# Reading a minibinder's interface with ribonuclease HI

An asparagine in a loop of ribonuclease HI from Leptospira interrogans is the landmark of this site, and several residues of an 84-residue minibinder gather around it. The direction of each change in binding is a computational prediction that no measurement has confirmed, and the structures are computed too.

Target sequence: MITIYCDGASKGNPGPSSIGIVAYIHEKEEFRISERIGETTNNVAEWSALKKGIEECISRKFDSIHAYMDSELVVKQVNGKYKVKHPNLLEYKKEVDKLISSLHSFQITHVPREKIQSRINSQTKPFENKKLL

Starting binder: QGITLKDIEKMIKAREEGDMDVTLDIIAKRLTEKQIRKMLKALTGNPVAEGLSKIDLASNLMEEMYSSPEKFKKALEMMMKMIQ

Co-folded model of the target and the binder:
């Protein structure tokens, strides 16, 4: 079981956007991703972060994933509680569903923003984080 | 023509049922483009891109409203202030 914390953020509606993922086994960080994704909405950025997080776990041979996100919309859309209507998001949903179907286990949980931000933005200067990688 | 208390009640029920289409329809019918842009800026803290259609703006607002309980509540509070 690998745990991932995923966040997507945009500086506009749409606007310049980025994704952040941090992954743990127990209390040990396994990997971290921070990258720009171009100009999107917040929701597209959140879906992109989730997709990227799952893809990275699969590439590292993890097959049981628990994802945490601060987007209630994305969590409920993945779980089928909210319909996905926007064409851009439909493609993300389709791709994510395919990735999930290849896993032995998948869970996604909504958490408050501060819990995501503390994990993704907790990275100190590089010297202080070297002992994790 | 504008947003009504009945519209607010419908959106609350629609969220409980996971029916985002009701909310989208209300936003598109009841709010002006200016009101939608103001709400998007308030909910996100970010500027709103130019050249978007009203339905694109309404869809973006609906998605922001459903991204967290806090944003949904803030959006309803702003709409309540628009009721005449």
């Amino acid at each position: 079981m690998i745990t991932i914390y995923c966040d997507g953020a945009s500086k506009g509606n749409p606007g310049p956007s980025s994704i952040g993922i941090v992954a743990y086994i127990h209390e040990k960080e396994e990997f971290r991703i921070s990258e720009r994704i171009g100009e999107t909405t917040n929701n597209v950025a959140e879906w992109s972060a989730l997709k990227k997080g799952i893809e990275e776990c699969i590439s590292r041979k993890f097959d049981s994933i628990h994802a945490y996100m601060d987007s209630e919309l994305v969590v409920k859309q993945v779980n089928g509680k909210y319909k996905v209507k926007h064409p851009n998001l439909l493609e993300y949903k389709k791709e994510v569903d395919k990735l999930i179907s290849s896993l032995h286990s998948f869970q996604i949980t909504h958490v408050p923003r501060e819990k995501i931000q503390s994990r993704i933005n907790s990275q100190t200067k590089p010297f202080e984080n070297k002992k994790l990688l | 023509q504008g947003i009504t208390l009945k519209d607010i009640e419908k959106m609350i029920k629609a969220r409980e049922e996971g029916d985002m289409d009701v909310t989208l329809d209300i936003i598109a019918k009841r709010l002006t483009e200016k009101q939608i842009r103001k709400m998007l800026k308030a909910l996100t803290g970010n500027p709103v891109a130019e050249g978007l259609s009203k339905i694109d703006l309404a869809s973006n607002l609906m998605e922001e409203m459903y991204s967290s309980p806090e944003k949904f509540k803030k959006a309803l509070e702003m709409m309540m202030k628009m009721i005449q």

That asparagine is the target's N13. Each round alters the baseline, the best design so far, and is judged against it.

## 1. E64→Q

What happens when E64, in the binder's fourth helix, loses its charge?

Prediction: The variant is less likely to bind, by the model. E64 rests against target N42 and hydrogen-bonds to it, whereas with glutamine the model finds no reliable placement. The charge may matter, but since an amide can also form hydrogen bonds, the contacts leave the cause open. E64 stays.

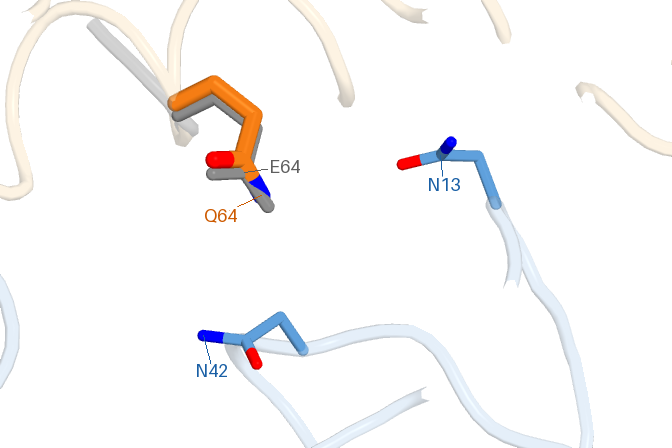
E64→Q beside target N13 and N42, with the old side chain gray, the new one orange and the target's residues blue. Here and below, any dashes link polar atoms that lie close in one sampled model; some don't hold up in repeat predictions, and the text doesn't count them.

## 2. S67→H

How does histidine fare in place of serine, further along that helix?

Prediction: The model makes this design more likely to bind. Serine offers only a backbone hydrogen bond to target E72. Histidine keeps it, lies against target D70 and S71, and hydrogen-bonds to target E46. A polar ring plausibly suits this acidic patch, with a reach that serine lacks. H67 joins the baseline.

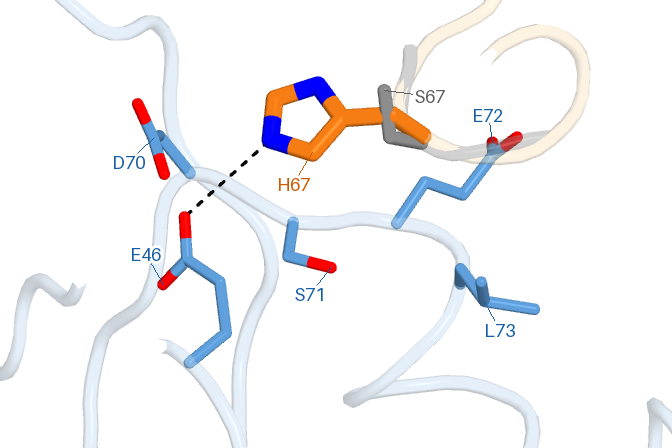
S67→H with target E46, D70, S71, E72 and L73.

## 3. S59→I

What follows when another serine of the fourth helix becomes isoleucine?

Prediction: Binding becomes much more likely, by the model. Serine touches target H86, while isoleucine reaches target L89 as well, probably burying more nonpolar surface.

Elsewhere, binder R15 gains a hydrogen bond to target Y82, binder G18 a backbone bond to target K83, and binder M20 a contact with target Q77. Binder D21 gives up its salt bridge to target K85. I59 is carried forward.

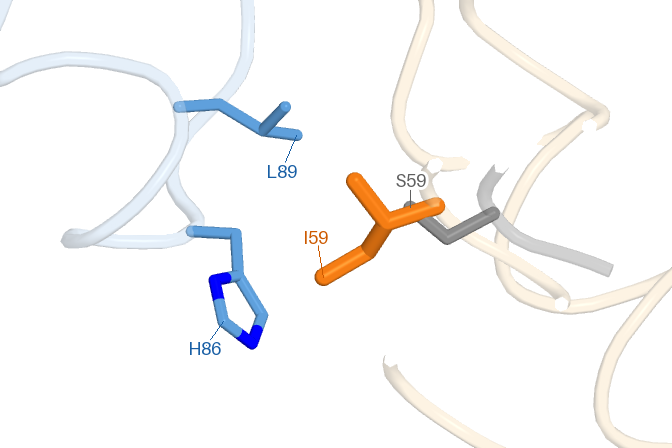
S59→I with target H86 and L89.

## 4. I59→Q

And if the same position takes glutamine?

Prediction: This design is far less likely to bind in the model. Glutamine retains target H86 but loses L89. The contacts just gained by binder R15, G18 and M20 vanish, and binder D21's salt bridge returns. Serine and glutamine both trail isoleucine, suggesting that the spot prefers a hydrophobic side chain. I59 remains.

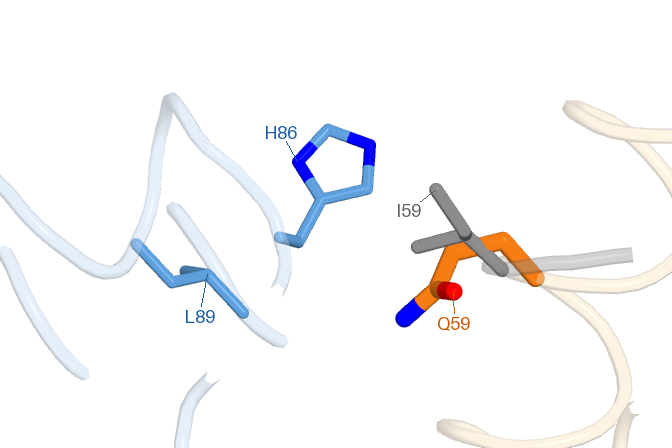
I59→Q with target H86 and L89.

## 5. M20→F

What does phenylalanine do at position 20, in the binder's second helix?

Prediction: The modelled likelihood of binding falls sharply. Methionine lies across target L73, Q77, Y82, K83 and V84, with a backbone hydrogen bond to K83. Phenylalanine loses Q77, V84 and that bond, and neighbouring binder D21 loses its hold on target V84 and the K85 backbone. The rigid ring may be too bulky here, and M20 stays.

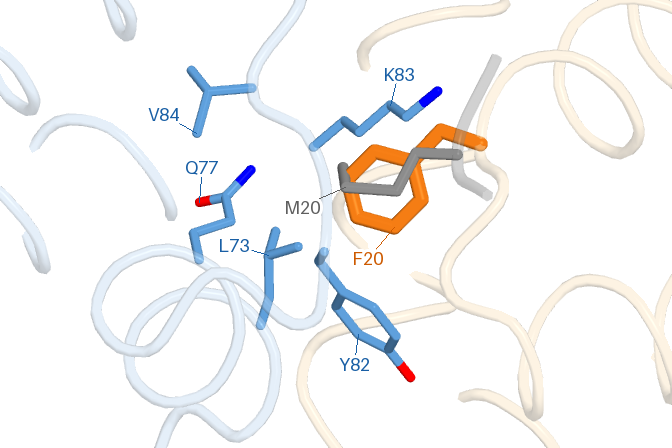
M20→F with target L73, Q77, Y82, K83 and V84.

## 6. M62→F

How does the same exchange play out in the fourth helix?

Prediction: By the model, the variant is less likely to bind. Methionine contacts target L89, and phenylalanine adds target L73. However, binder M20 loses target L73 and Q77, and binder R15 loses its bond to target Y82. The ring seems to win its contact at other residues' expense, so the baseline keeps M62.

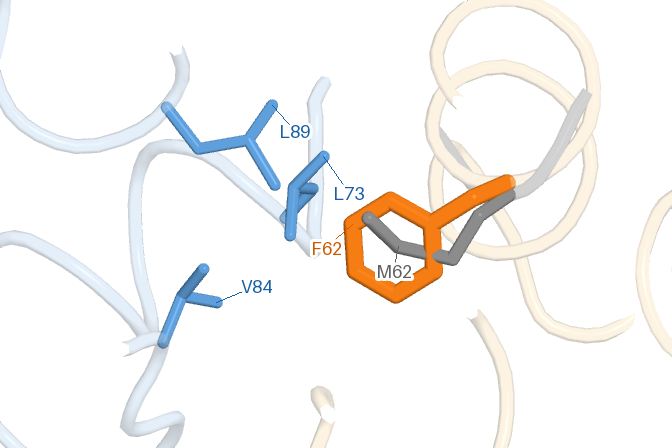
M62→F with target L73, V84 and L89.

## 7. N46→H/Y66→G

What comes of changing a binder loop asparagine and a fourth-helix tyrosine together?

Prediction: The pair leaves the design much less likely to bind, according to the model. Binder N46 hydrogen-bonds to the backbone of target S10 and, through its own backbone, to target N13. Histidine loses both bonds, though it still touches target K11 and G12. Glycine at 66 keeps the backbone bond to target L73 but gives up tyrosine's packing against L73 and Y82. Either substitution could be responsible, and neither is kept.

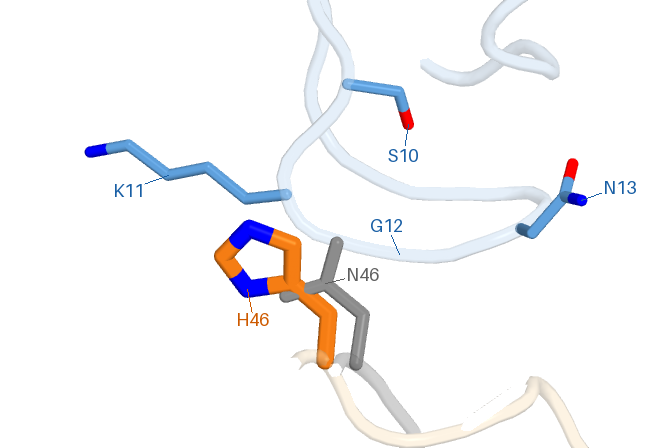
N46→H with target S10, K11, G12 and N13.

## 8. P47→I

What if the next residue in that loop changes from proline to isoleucine?

Prediction: The model finds binding far less likely. P47's backbone hydrogen-bonds with target N13, whereas isoleucine only grazes target G12 and N13. Proline restricts backbone rotation, and it probably holds the loop in the shape these bonds require. P47 is retained.

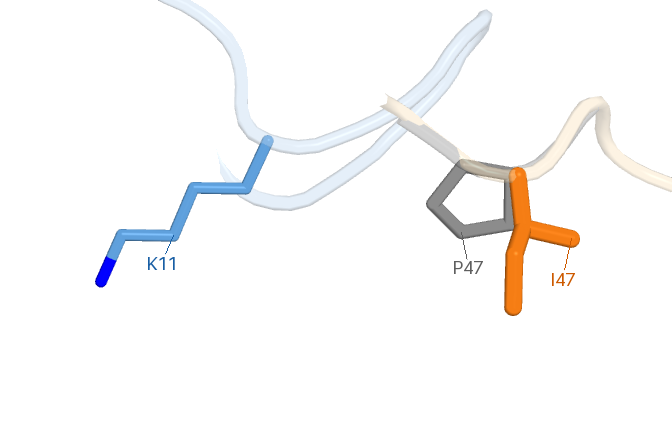
P47→I with target K11.

## 9. T44→S

What is the effect of trimming a methyl group from T44, in the binder's third helix?

Prediction: The design is about as likely to bind as the baseline, by the model. Serine preserves the hydrogen bond to target N13 but not threonine's packing against it. Binder L40 now touches N13, while binder E64 loses its bond to target N42. The methyl appears dispensable, but with no gain, T44 stays.

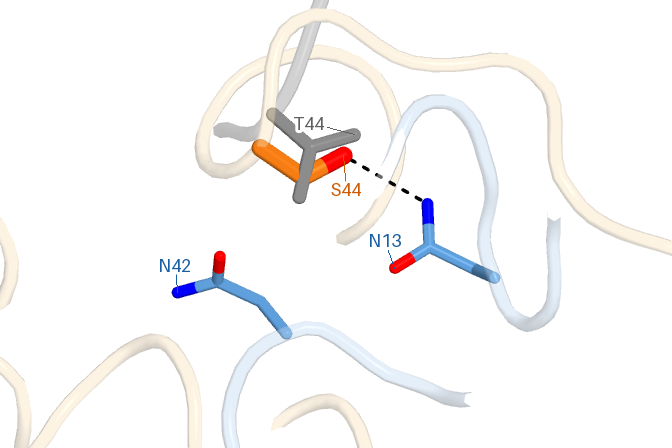
T44→S with target N13 and N42.

## 10. G18→N

What happens when the glycine between the binder's first two helices becomes asparagine?

Prediction: This variant is less likely to bind, as modelled. Asparagine keeps glycine's backbone bond to target K83, adds a hydrogen bond to target K76, and touches target K81 and Y82. Yet binder R15 loses its bond to target Y82, and binder M20 loses target Q77 and K83. Making room for a side chain may displace these neighbours. G18 remains.

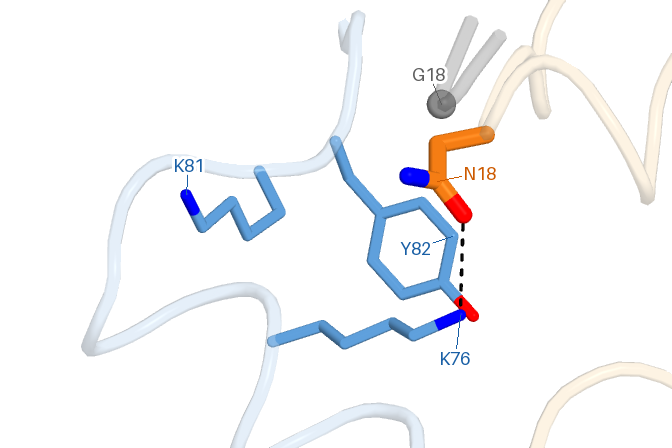
G18→N with target K76, K81 and Y82.

## 11. G18→D

How does aspartate do in the same place?

Prediction: The model rates it less likely to bind than the baseline. Aspartate forms a salt bridge with target K76 and touches Y82, but the backbone bond to target K83 disappears. Binder R15 and M20 lose contacts again. Together, the two variants suggest that glycine's small size or backbone freedom is worth more than added polar contacts, and it stays.

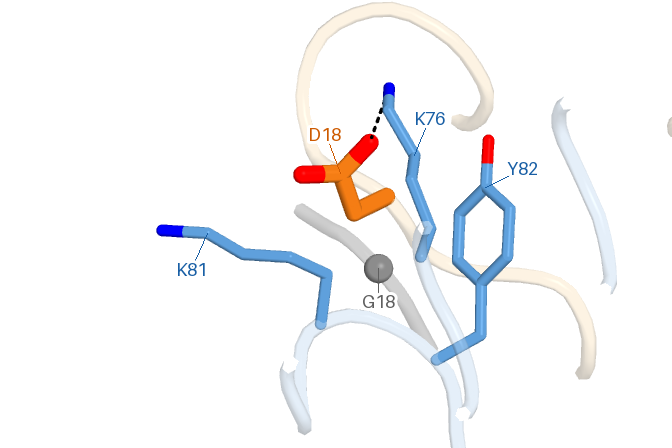
G18→D with target K76, K81 and Y82.

## 12. Y66→I

What does isoleucine do in place of the fourth helix's tyrosine?

Prediction: The design becomes much less likely to bind, by the model. Isoleucine still touches target L73 and Y82 but lacks tyrosine's backbone bond to L73. Binder R15's bond to target Y82 and binder M20's backbone bond to target K83 also go. A branched side chain may seat the helix less well than a flat ring. Y66 is kept.

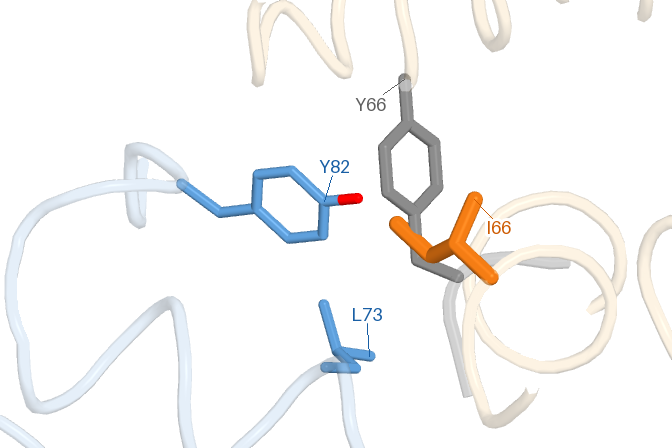
Y66→I with target L73 and Y82.

## 13. M20→L/P69→T

What results from leucine in the second helix together with threonine in the fifth?

Prediction: The model makes the combination more likely to bind. Leucine touches fewer target residues than methionine, but keeps Y82, V84 and the backbone bond to K83. Where proline only rests on target E72, threonine hydrogen-bonds to it through both side chain and backbone. Proline has neither a hydroxyl nor a backbone NH to offer an acid, so this is a plausible source of the gain, though neither substitution is tested alone. Both enter the baseline.

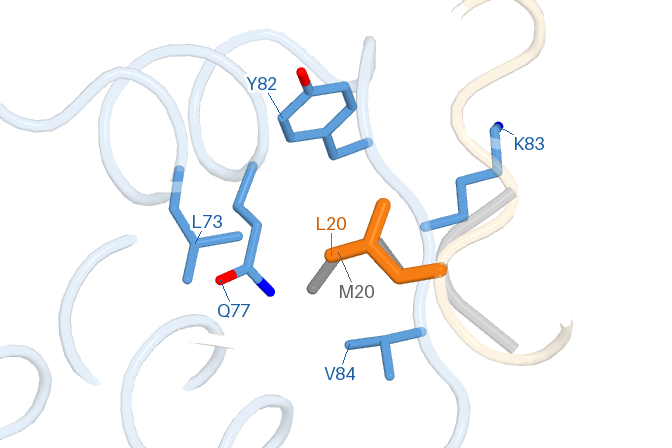
M20→L with target L73, Q77, Y82, K83 and V84.

## 14. D21→K

What follows from reversing the charge of D21, in the second helix?

Prediction: Binding is far less likely in the model. Aspartate lies against target V84 and K85 and hydrogen-bonds to the K85 backbone. Lysine hardly reaches K85, and binder L20 loses both target V84 and its backbone bond to target K83. Repulsion from the lysines of this target loop is a reasonable explanation. D21 stays.

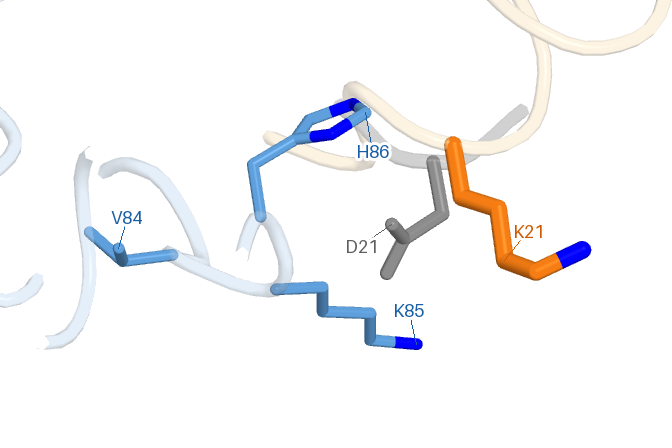
D21→K with target V84, K85 and H86.

## 15. L20→R

How does arginine fare at position 20?

Prediction: By the model, this design is much less likely to bind. Leucine nestles against target Y82 and V84, while the arginine variant cannot be positioned with confidence. A positive charge probably suits neither those side chains nor the nearby target lysines. Considering phenylalanine too, the position seems to favor a nonpolar, non-aromatic residue. L20 remains.

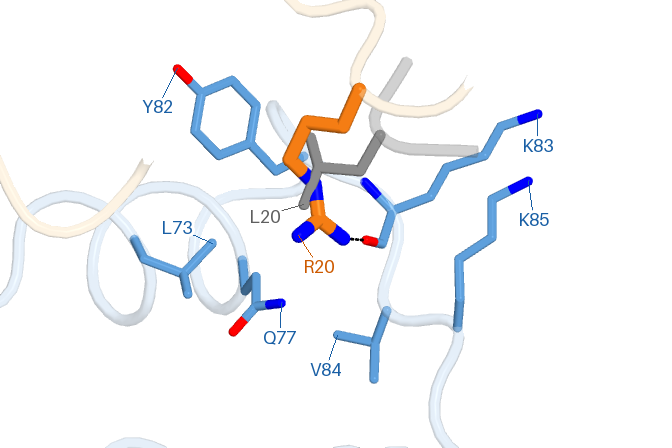
L20→R with target L73, Q77, Y82, K83, V84 and K85.

## 16. Y66→H

What happens with histidine at position 66?

Prediction: The modelled likelihood of binding is essentially unchanged. Histidine reproduces tyrosine's packing on target L73 and Y82, along with the backbone bond to L73. Set beside isoleucine, this suggests that a flat ring matters and tyrosine's hydroxyl is optional. The baseline keeps Y66.

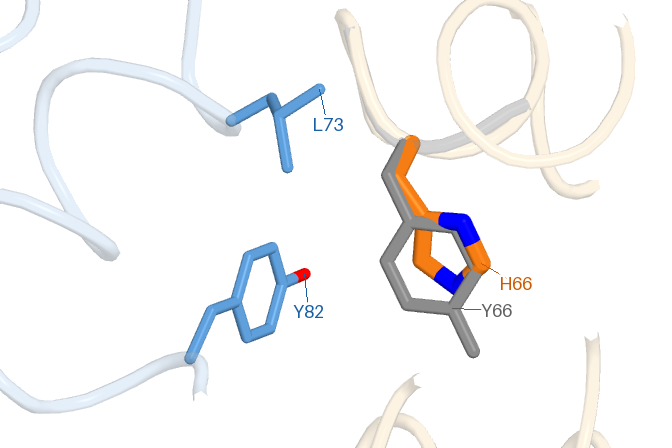
Y66→H with target L73 and Y82.

## 17. N60→Q

What does lengthening N60, in the fourth helix, by one carbon do?

Prediction: The variant is about as likely to bind as before, by the model. Asparagine only brushes target N13 and T41, while glutamine settles against T41. The added contact appears too peripheral to matter, and N60 stays.

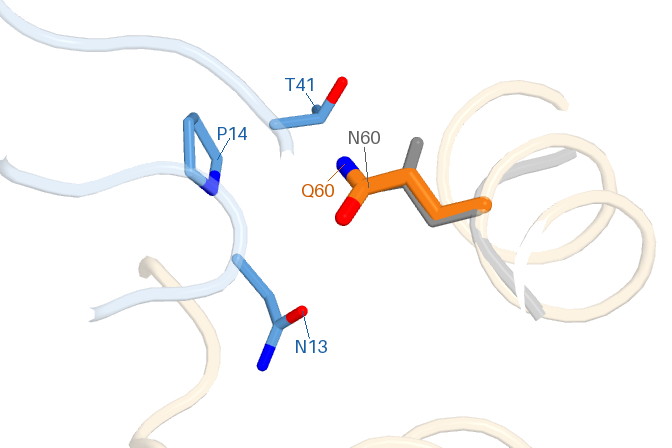
N60→Q with target N13, P14 and T41.

## 18. M11→I/D19→E

What comes of changing a first-helix methionine along with an aspartate in the following loop?

Prediction: The model sees no real change in the likelihood of binding. Neither residue at binder position 11 makes lasting contact with the target, and either acid at 19 only skims target K83. Such limited involvement fits the neutral outcome. Neither substitution is carried forward.

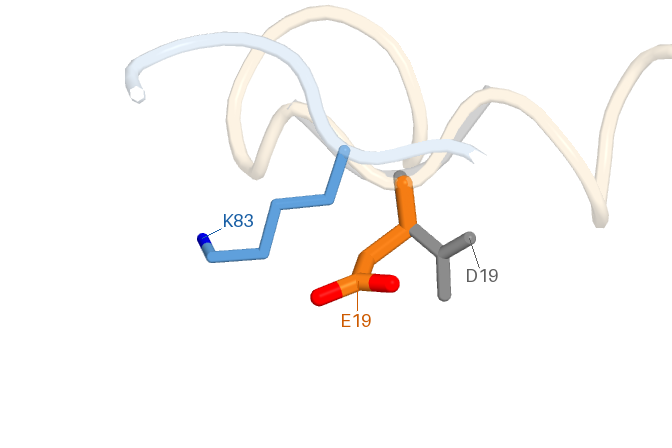
D19→E with target K83.

## What does this target want from a binder?

The best design is the baseline from round 13, carrying M20→L/S59→I/S67→H/P69→T. By the model, it is far more likely to bind than the starting design, and its interface is predicted with confidence.

Final binder: QGITLKDIEKMIKAREEGDLDVTLDIIAKRLTEKQIRKMLKALTGNPVAEGLSKIDLAINLMEEMYHSTEKFKKALEMMMKMIQ

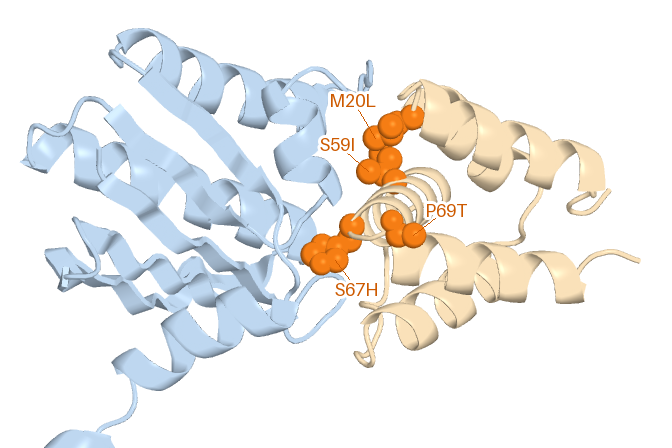
The final complex, with the target pale blue, the binder pale orange and the side chains that differ from the start as orange spheres.

Around target N13, the predictions favor keeping the binder's hydrogen-bonding loop, with N46 and especially P47, supported by a hydroxyl at 44. Nearby, binder E63 and E64 bond to target N43 and N42, and the acid at 64 is preferred to its amide.

Against target H86, they favor hydrophobic isoleucine at binder position 59. The patch around target L73, Y82 and V84 suits a flat ring at 66 and leucine or methionine at 20. Glycine at 18 and aspartate at 21 fit the target's K83 to K85 loop.

Around target E72, the favored design offers R15 for a salt bridge, histidine at 67 and a hydrogen-bond donor at 69, the last supported only in combination with L20.

The predictions argue against positive charge at binder positions 20 and 21, polar residues at 59, phenylalanine at 20 or 62, and side chains at 18 that gain contacts while their neighbours lose them.